Client: The target is the bacterial hydrogenase assembly chaperone HypC/HupF, and the binder is an antibody Fv.

Target sequence: MCIAVPMKIVELNYPMAICEAKGVRREVNLMLLDESNVKVGDYVVVHVGTAIEVIREEEAKKIWELYEEIEALLEEG

Starting design: VH: QITLKESGPTLVKPTQTLTLTCTVSGFSVTKYDVNWIRQPPGKALEWLGVIDSLGITLYNAAFMSRLTITKDNSKNQVVLTMNNMDPVDTATYYCARNGDRLLDLDLGYWGQGTLVTVSS VL: DIQMTQSPSSLSASVGDRVTITCKASQDISIGVAWYQQKPGKAPKLLIYDADNLETGVPDRFSGSGYGTDFTFTISSLQPEDIATYFCQQTFTVLSTFGQGTKLEIK

Predicted starting complex, target first:
Amino acid sequence: MCIAVPMKIVELNYPMAICEAKGVRREVNLMLLDESNVKVGDYVVVHVGTAIEVIREEEAKKIWELYEEIEALLEEG
Amino acid sequence: QITLKESGPTLVKPTQTLTLTCTVSGFSVTKYDVNWIRQPPGKALEWLGVIDSLGITLYNAAFMSRLTITKDNSKNQVVLTMNNMDPVDTATYYCARNGDRLLDLDLGYWGQGTLVTVSS
Amino acid sequence: DIQMTQSPSSLSASVGDRVTITCKASQDISIGVAWYQQKPGKAPKLLIYDADNLETGVPDRFSGSGYGTDFTFTISSLQPEDIATYFCQQTFTVLSTFGQGTKLEIK
Repeated sequence: MCIAVPMKIVELNYPMAICEAKGVRREVNLMLLDESNVKVGDYVVVHVGTAIEVIREEEAKKIWELYEEIEALLEEG
Repeated sequence: QITLKESGPTLVKPTQTLTLTCTVSGFSVTKYDVNWIRQPPGKALEWLGVIDSLGITLYNAAFMSRLTITKDNSKNQVVLTMNNMDPVDTATYYCARNGDRLLDLDLGYWGQGTLVTVSS
Repeated sequence: DIQMTQSPSSLSASVGDRVTITCKASQDISIGVAWYQQKPGKAPKLLIYDADNLETGVPDRFSGSGYGTDFTFTISSLQPEDIATYFCQQTFTVLSTFGQGTKLEIK
């Protein structure tokens, strides 16, 4: 968990959620976010098991595209 | 290449404070999380806590009252401090980094560990 | 805390045998399991991540499987250098927990 990672809320029992990215599911604490501002399907930025911000789906996708691009460059050398 | 190395005292008396330093190279503590894990002789691994790239910490509840993890970004070092040591705290202490993948919680890189003995 | 119950605690097998070790999680953890090899006096070495993915440089006789609560680690053909203790780890939450280990010996 080297940087804040965008994940999608797939199950919600506030203040806990199950979030998913790239086929990986994790339990995430949402206590830093208002309950009224989170729902299943939202994207959150996760840092050390805690969501710190709700972000738009397009922002989450761009962040993941950047990370995948960086990962591919490192593997090719 | 990625390396982690634990350093500090190997013998501590009961009630004293243990301080261990993890010195890393091949990556920056400003970009990766560093975990502390211990293993009492012949027993299972126990996760102690983590400090993330921003300096935010999370501790195992069993240890959180006497455990502090800090870091020095300029020295690329992470420091474990554990107060009020007891003979049951005798263990090999490891620092470890998550794997290379962004969602990894598995520990892909480990130090060699240092045995800390707590006795009179 | 998510508990990982590992079995067996020890086993003996012959070179060439298929070896199977299991871990059971106290709750559904999806694919959140890693497997480690630890030789005496050494740090653990990661073998398998996310239940069934082989870490780079690990021989393909090692494999993993499972989803939810029941996970299996397999060595398809035991080699003499595989003498070690093997651990599972739940990787579903940041608060990591480990199985108690399985000590593997050669007959």

Where does the antibody sit?

Consultant: Across strands, a loop and a helix of the target. Heavy D52 hydrogen-bonds to target H47, beside V48. Heavy L102 and L103 lie against target W64 and nearby hydrophobic residues, while light F92 spans target I18, R25, R26 and E27. Numbering is sequential along each chain, and residues not marked heavy or light are the target's. All structures and binding effects here are computed, and only experiments could confirm them.

Client: Would heavy L102R + light F92N bind weaker than the starting design, or stronger?

Consultant: Weaker, the prediction says. Heavy L102 originally touches W64 and Y67, and light F92 covers the strand around R26. The variant cannot be placed reliably, so its contacts are unknown. Making both hydrophobic side chains polar may cost packing, but neither swap can be blamed alone. The starting design remains the current lead.

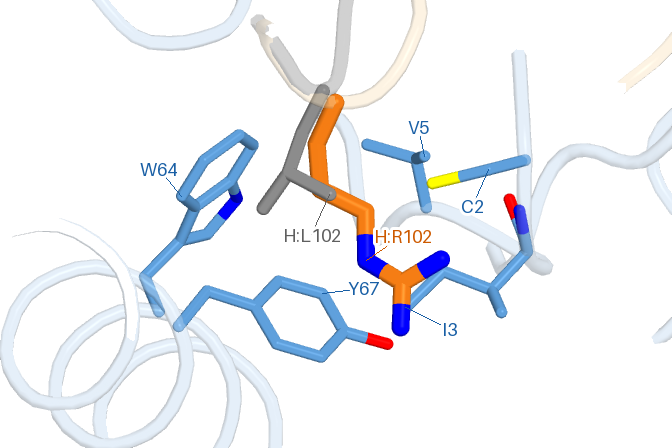
Heavy L102R is laid onto the earlier pose near target W64 and Y67, with the old side chain gray, the new one orange and target residues blue. In every panel, a dashed line is a polar contact in that particular model; only those that persist from model to model count as bonds in the text.

Client: Does the antibody bind better with heavy K31S + D33N?

Consultant: No, it is predicted to bind about the same. Both positions only graze the target: heavy 31 moves from C2 and I3 to M1, and heavy 33 from C2 to V48. Elsewhere, light D50 gains a salt bridge with R26 while heavy L58 leaves V48, changes that may offset each other. Neither swap is kept.

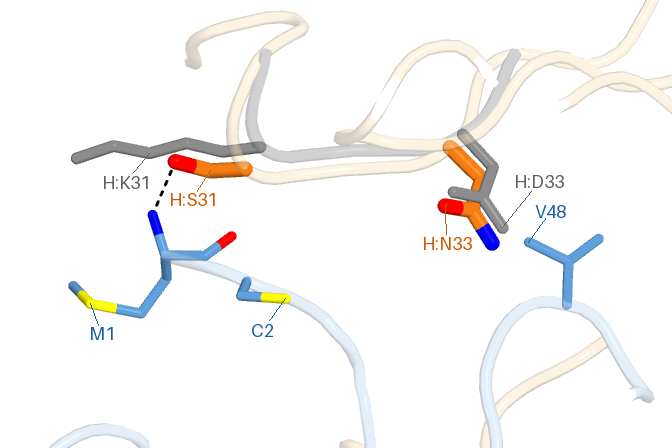
Heavy K31S + D33N is shown with target M1, C2 and V48.

Client: Does heavy L102I + light I31N bind less well than the current lead?

Consultant: No, it is predicted to bind better, and both swaps are carried forward. Heavy I102 keeps W64 and Y67 and also reaches V5 and E71. Light 31 only brushes G23, before and after. Isoleucine branches closer to the backbone than leucine and may fit this helical surface more snugly, though the pairing leaves the credit uncertain.

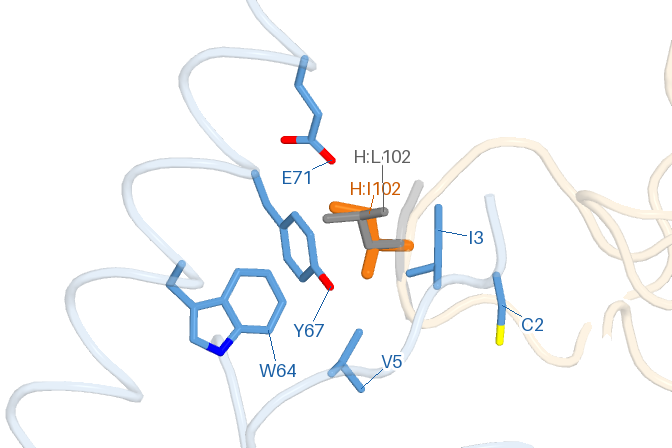
Heavy L102I is shown with target V5, W64, Y67 and E71.

Client: Does light T93S leave affinity intact?

Consultant: Predicted affinity actually increases, so the swap joins the current lead. Light T93 rests against E27, and serine keeps that contact while adding a hydrogen bond. Both side chains have a hydroxyl, so shedding threonine's methyl group probably lets it turn toward the carboxylate.

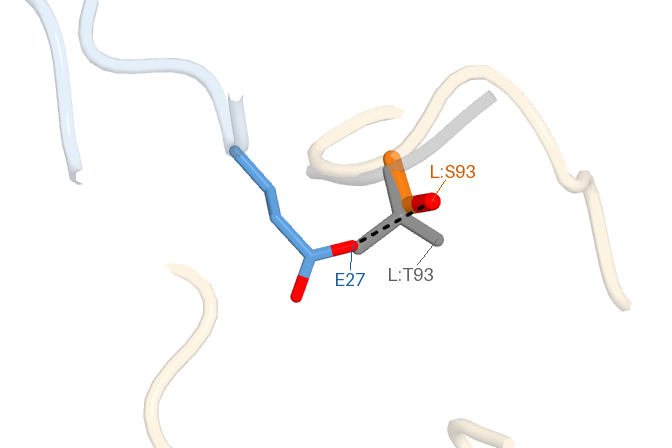
Light T93S is shown beside target E27.

Client: Would heavy K31S + D33Y bind weaker than the current lead, or stronger?

Consultant: Probably neither; the predictions are roughly equal. Heavy S31 keeps the backbone hydrogen bond with C2 but gives up lysine's contact with M1. Heavy D33 has no steady partner, whereas tyrosine reaches C2 and V48. Heavy D100 also gains a backbone bond with M1. These exchanges bring no net benefit, and the pair is set aside.

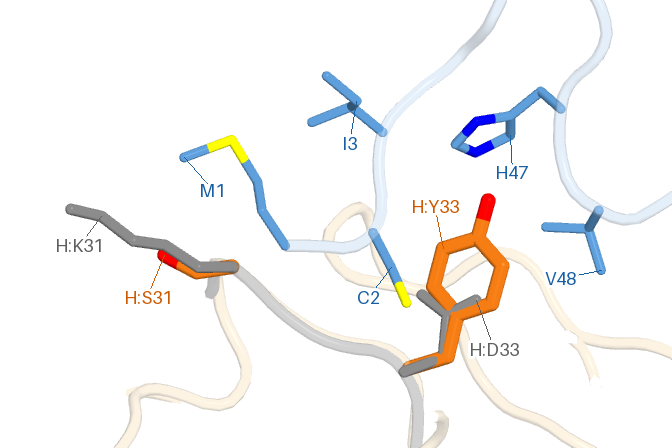
Heavy K31S + D33Y is shown with target M1, C2 and V48.

Client: Does it bind better with heavy D33Y alone?

Consultant: No, computed binding is about the same, and the current lead stands. Unlike aspartate, the tyrosine lies against C2 and V48 and hydrogen-bonds to the V48 backbone. The contacts do not explain why this yields no advantage.

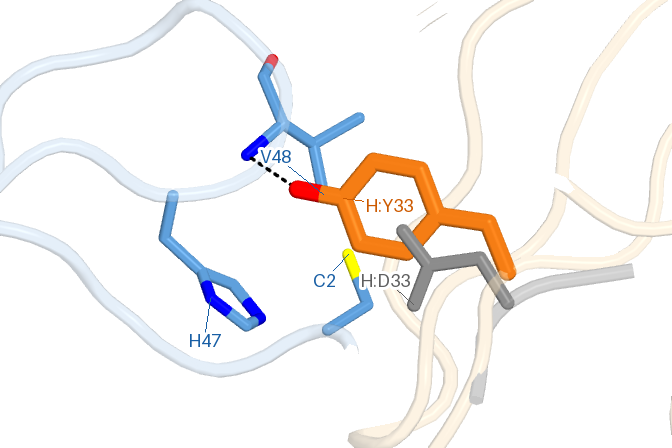
Heavy D33Y is shown with target C2, H47 and V48.

Client: Does light F92W + S93K bind less well than the current lead?

Consultant: Yes, far less well by prediction, so it is dropped. In the current lead, light F92 covers I18 and R25 through E27, and light S93 hydrogen-bonds to E27. The variant has no dependable pose to compare. Tryptophan may be too bulky, and lysine, despite its complementary charge, may not replace a short hydroxyl bond. Either or both could be responsible.

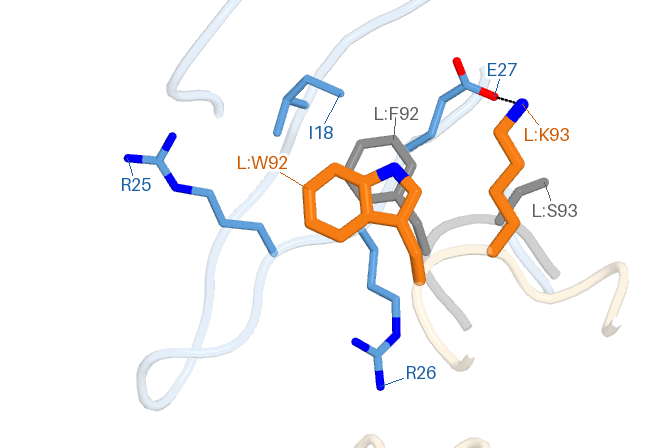
Light F92W + S93K is shown with target I18, R25, R26 and E27.

Client: Does heavy I102N + L103I leave affinity intact?

Consultant: Yes, predicted affinity is intact, though without a gain the swaps are not adopted. In this comparison heavy I102 touches I3, W64 and Y67, while asparagine keeps only Y67. Heavy I103 loses leucine's contacts with M7 and A21 but holds V5, V24, W64 and the backbone bond to R26. That retained core may be why the thinner packing is tolerated.

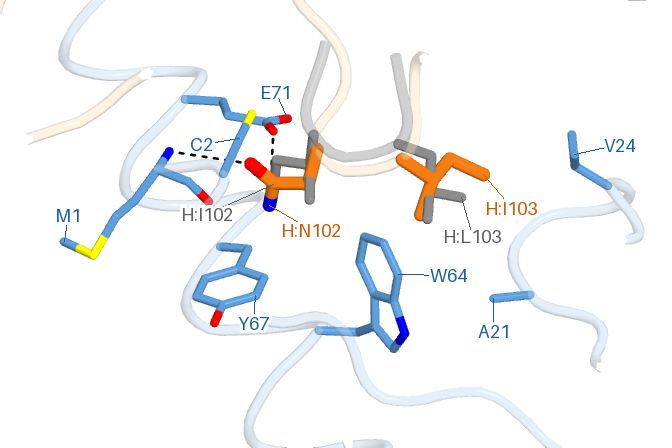
Heavy I102N + L103I is shown with target A21, V24, W64 and Y67.

Client: Would heavy Y32I + R101H bind weaker or stronger?

Consultant: Neither, most likely; modelled binding is roughly equal. Heavy Y32 contacts M1 and bonds to its backbone, whereas isoleucine merely skims C2. Heavy R101 scarcely reaches E71, and histidine finds no lasting partner. Heavy D33 takes over the H47 hydrogen bond from heavy D52 and, along with heavy L105, meets V48, which may compensate. The current lead is unchanged.

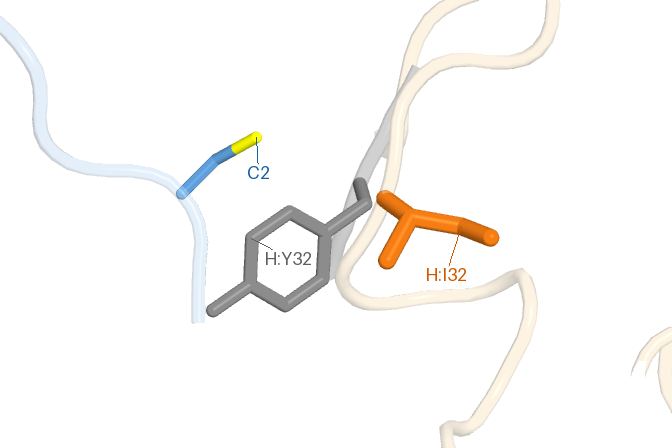
Heavy Y32I is shown near target C2, with the old binder laid onto the new pose.

Client: Is binding better with heavy L54I?

Consultant: No, it is expected to stay about the same. Leucine makes only glancing contact with H47 in the current lead, and isoleucine settles more closely against it. Either hydrophobic shape seems acceptable here, and leucine stays.

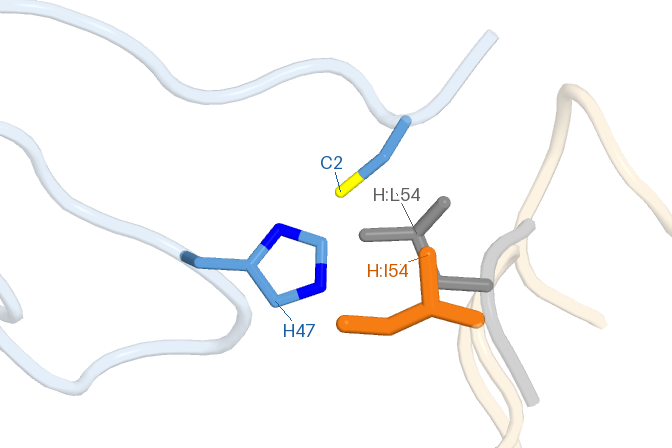
Heavy L54I is shown with target C2 and H47.

Client: Does heavy D52Q + light F92Q bind less well than the current lead?

Consultant: Yes, the predicted loss is large, and the pair is discarded. Heavy Q52 trades aspartate's H47 hydrogen bond for bonds to T50 and the V48 backbone. Light Q92 keeps R26 and the backbone bond with E27 but loses the ring's wider coverage. The antibody shifts, with heavy I102 leaving Y67 and heavy L103 leaving A21 and V24. New polar bonds apparently cannot repay the lost packing, though each swap's share is unknown.

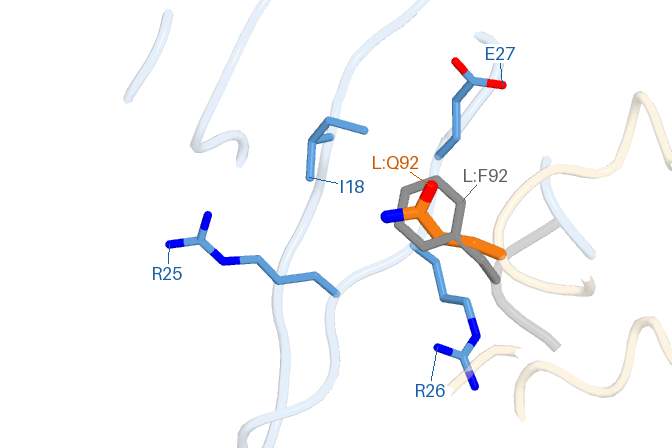
Light F92Q is shown with target I18, R25, R26 and E27.

Client: Does heavy K31S + D33E leave affinity intact?

Consultant: Computed affinity actually rises, and both swaps enter the current lead. Heavy S31 again releases M1 and keeps its backbone bond with C2. Where aspartate has no steady contact, heavy E33 touches C2 and hydrogen-bonds to its backbone, and heavy D52 now meets C2 too. The same serine brings no gain alongside asparagine or tyrosine, so glutamate is the likelier contributor, its extra methylene plausibly bringing the carboxylate within reach.

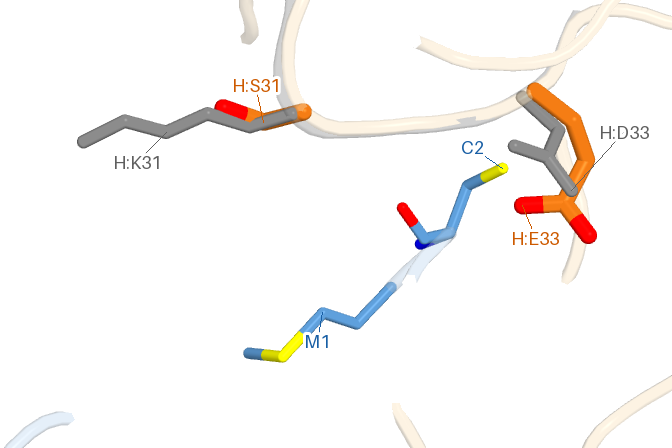
Heavy K31S + D33E is shown with target M1 and C2.

Client: Would light T91D bind weaker than the current lead, or stronger?

Consultant: Weaker, by prediction, so threonine stays. Light T91 makes a backbone hydrogen bond to R26, while aspartate hardly reaches that arginine despite its opposite charge. Light N31 picks up a bond to R26, but heavy E33 and D52 lose their packing against C2, and heavy D52 its bond to H47. The swap seems to disturb the fit well beyond its own position.

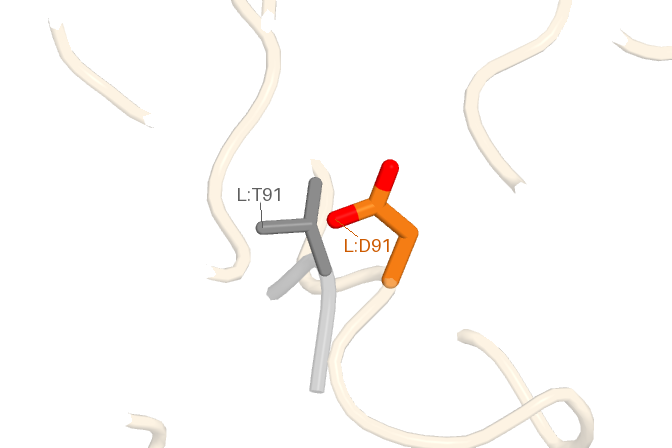
Light T91D is shown with no target residue close enough to be drawn.

Client: Does the antibody bind better with heavy S53V + D100H?

Consultant: No, it is predicted to bind worse, and neither swap is kept. Heavy S53 touches C2 and bonds to its backbone; valine has no hydroxyl and leans on I3 instead. Heavy 100 stays peripheral, moving from M1 toward E71 and E75. Heavy S31, Y32 and E33 also lose contacts with M1 or C2. A loosened hold on the target's N-terminus is a plausible cause, though the swaps are not separated.

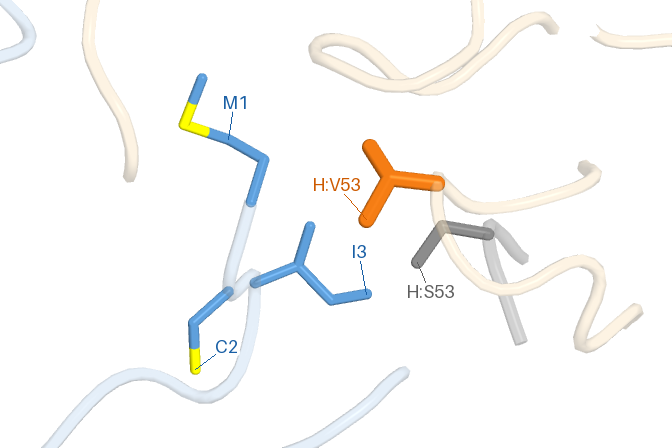
Heavy S53V is shown with target M1, C2 and I3.

Client: Does heavy D52F bind less well than the current lead?

Consultant: Yes, less well in the predictions, so aspartate stays. Heavy D52 sits among C2, H47 and V48 and hydrogen-bonds to H47. Phenylalanine instead meets V48 and T50, and the antibody shifts, costing heavy E33 and S53 their packing against C2. A new salt bridge from light D28 to R25 does not rescue it. Since the glutamine variant also shifts, this spot probably suits a short side chain.

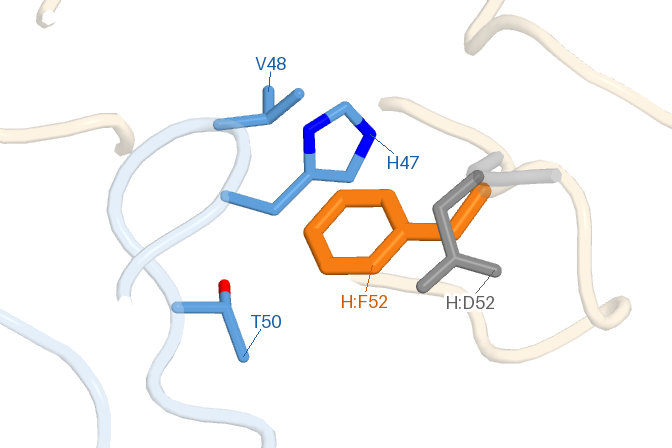
Heavy D52F is shown with target H47, V48 and T50, with the old binder laid onto the new pose.

Client: Does heavy R101K + light F92R leave affinity intact?

Consultant: No, predicted affinity drops sharply, and the current lead stands. Heavy 101 only brushes M1 and E71 with either side chain. Light R92 keeps I18 and the backbone bond with E27 but no longer lies along R25 through E27, and the salt bridge from light D50 to R26 disappears. Placing a positive charge beside two target arginines is the likelier problem, although that swap is not isolated.

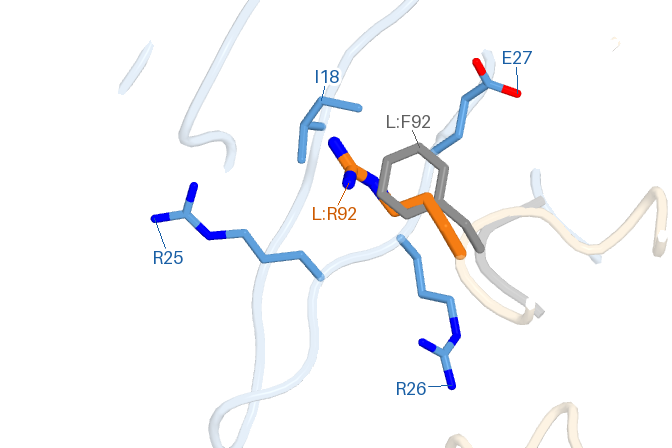
Light F92R is shown with target I18, R25, R26 and E27.

Client: Which design comes out best overall?

Consultant: The one carrying heavy K31S + D33E + L102I and light I31N + T93S. It is predicted to bind far better than the start, with moderate confidence in the modelled interface.

Final design: VH: QITLKESGPTLVKPTQTLTLTCTVSGFSVTSYEVNWIRQPPGKALEWLGVIDSLGITLYNAAFMSRLTITKDNSKNQVVLTMNNMDPVDTATYYCARNGDRILDLDLGYWGQGTLVTVSS VL: DIQMTQSPSSLSASVGDRVTITCKASQDISNGVAWYQQKPGKAPKLLIYDADNLETGVPDRFSGSGYGTDFTFTISSLQPEDIATYFCQQTFSVLSTFGQGTKLEIK

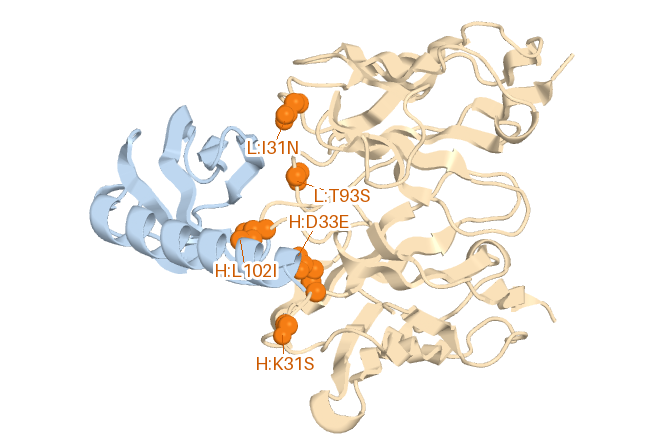
The whole final complex is shown with the target pale blue, the binder pale orange and the side chains that differ from the start as orange spheres.

Client: So what does this target want from a binder?

Consultant: The predictions favor aliphatic side chains at heavy 102 and 103 against V5, V24, W64 and Y67, with some tolerance, since heavy N102 paired with heavy I103 holds level. Along the R25 to E27 strand, they favor phenylalanine at light 92 and a small hydroxyl at light 93, with light T91 and D50 engaging R26. Around C2 and H47, they favor polar groups of suitable reach: glutamate at heavy 33, serine at heavy 53 and aspartate at heavy 52, with heavy 31 contributing its backbone.

They argue against larger residues at heavy 52, aspartate at light 91 and, less certainly, valine at heavy 53. Every variant replacing light F92 fares worse, although each carries a second swap. Extra contacts or an opposite charge nearby are not enough for a predicted gain; the favored swaps are mostly small adjustments of length or branching that preserve the existing fit.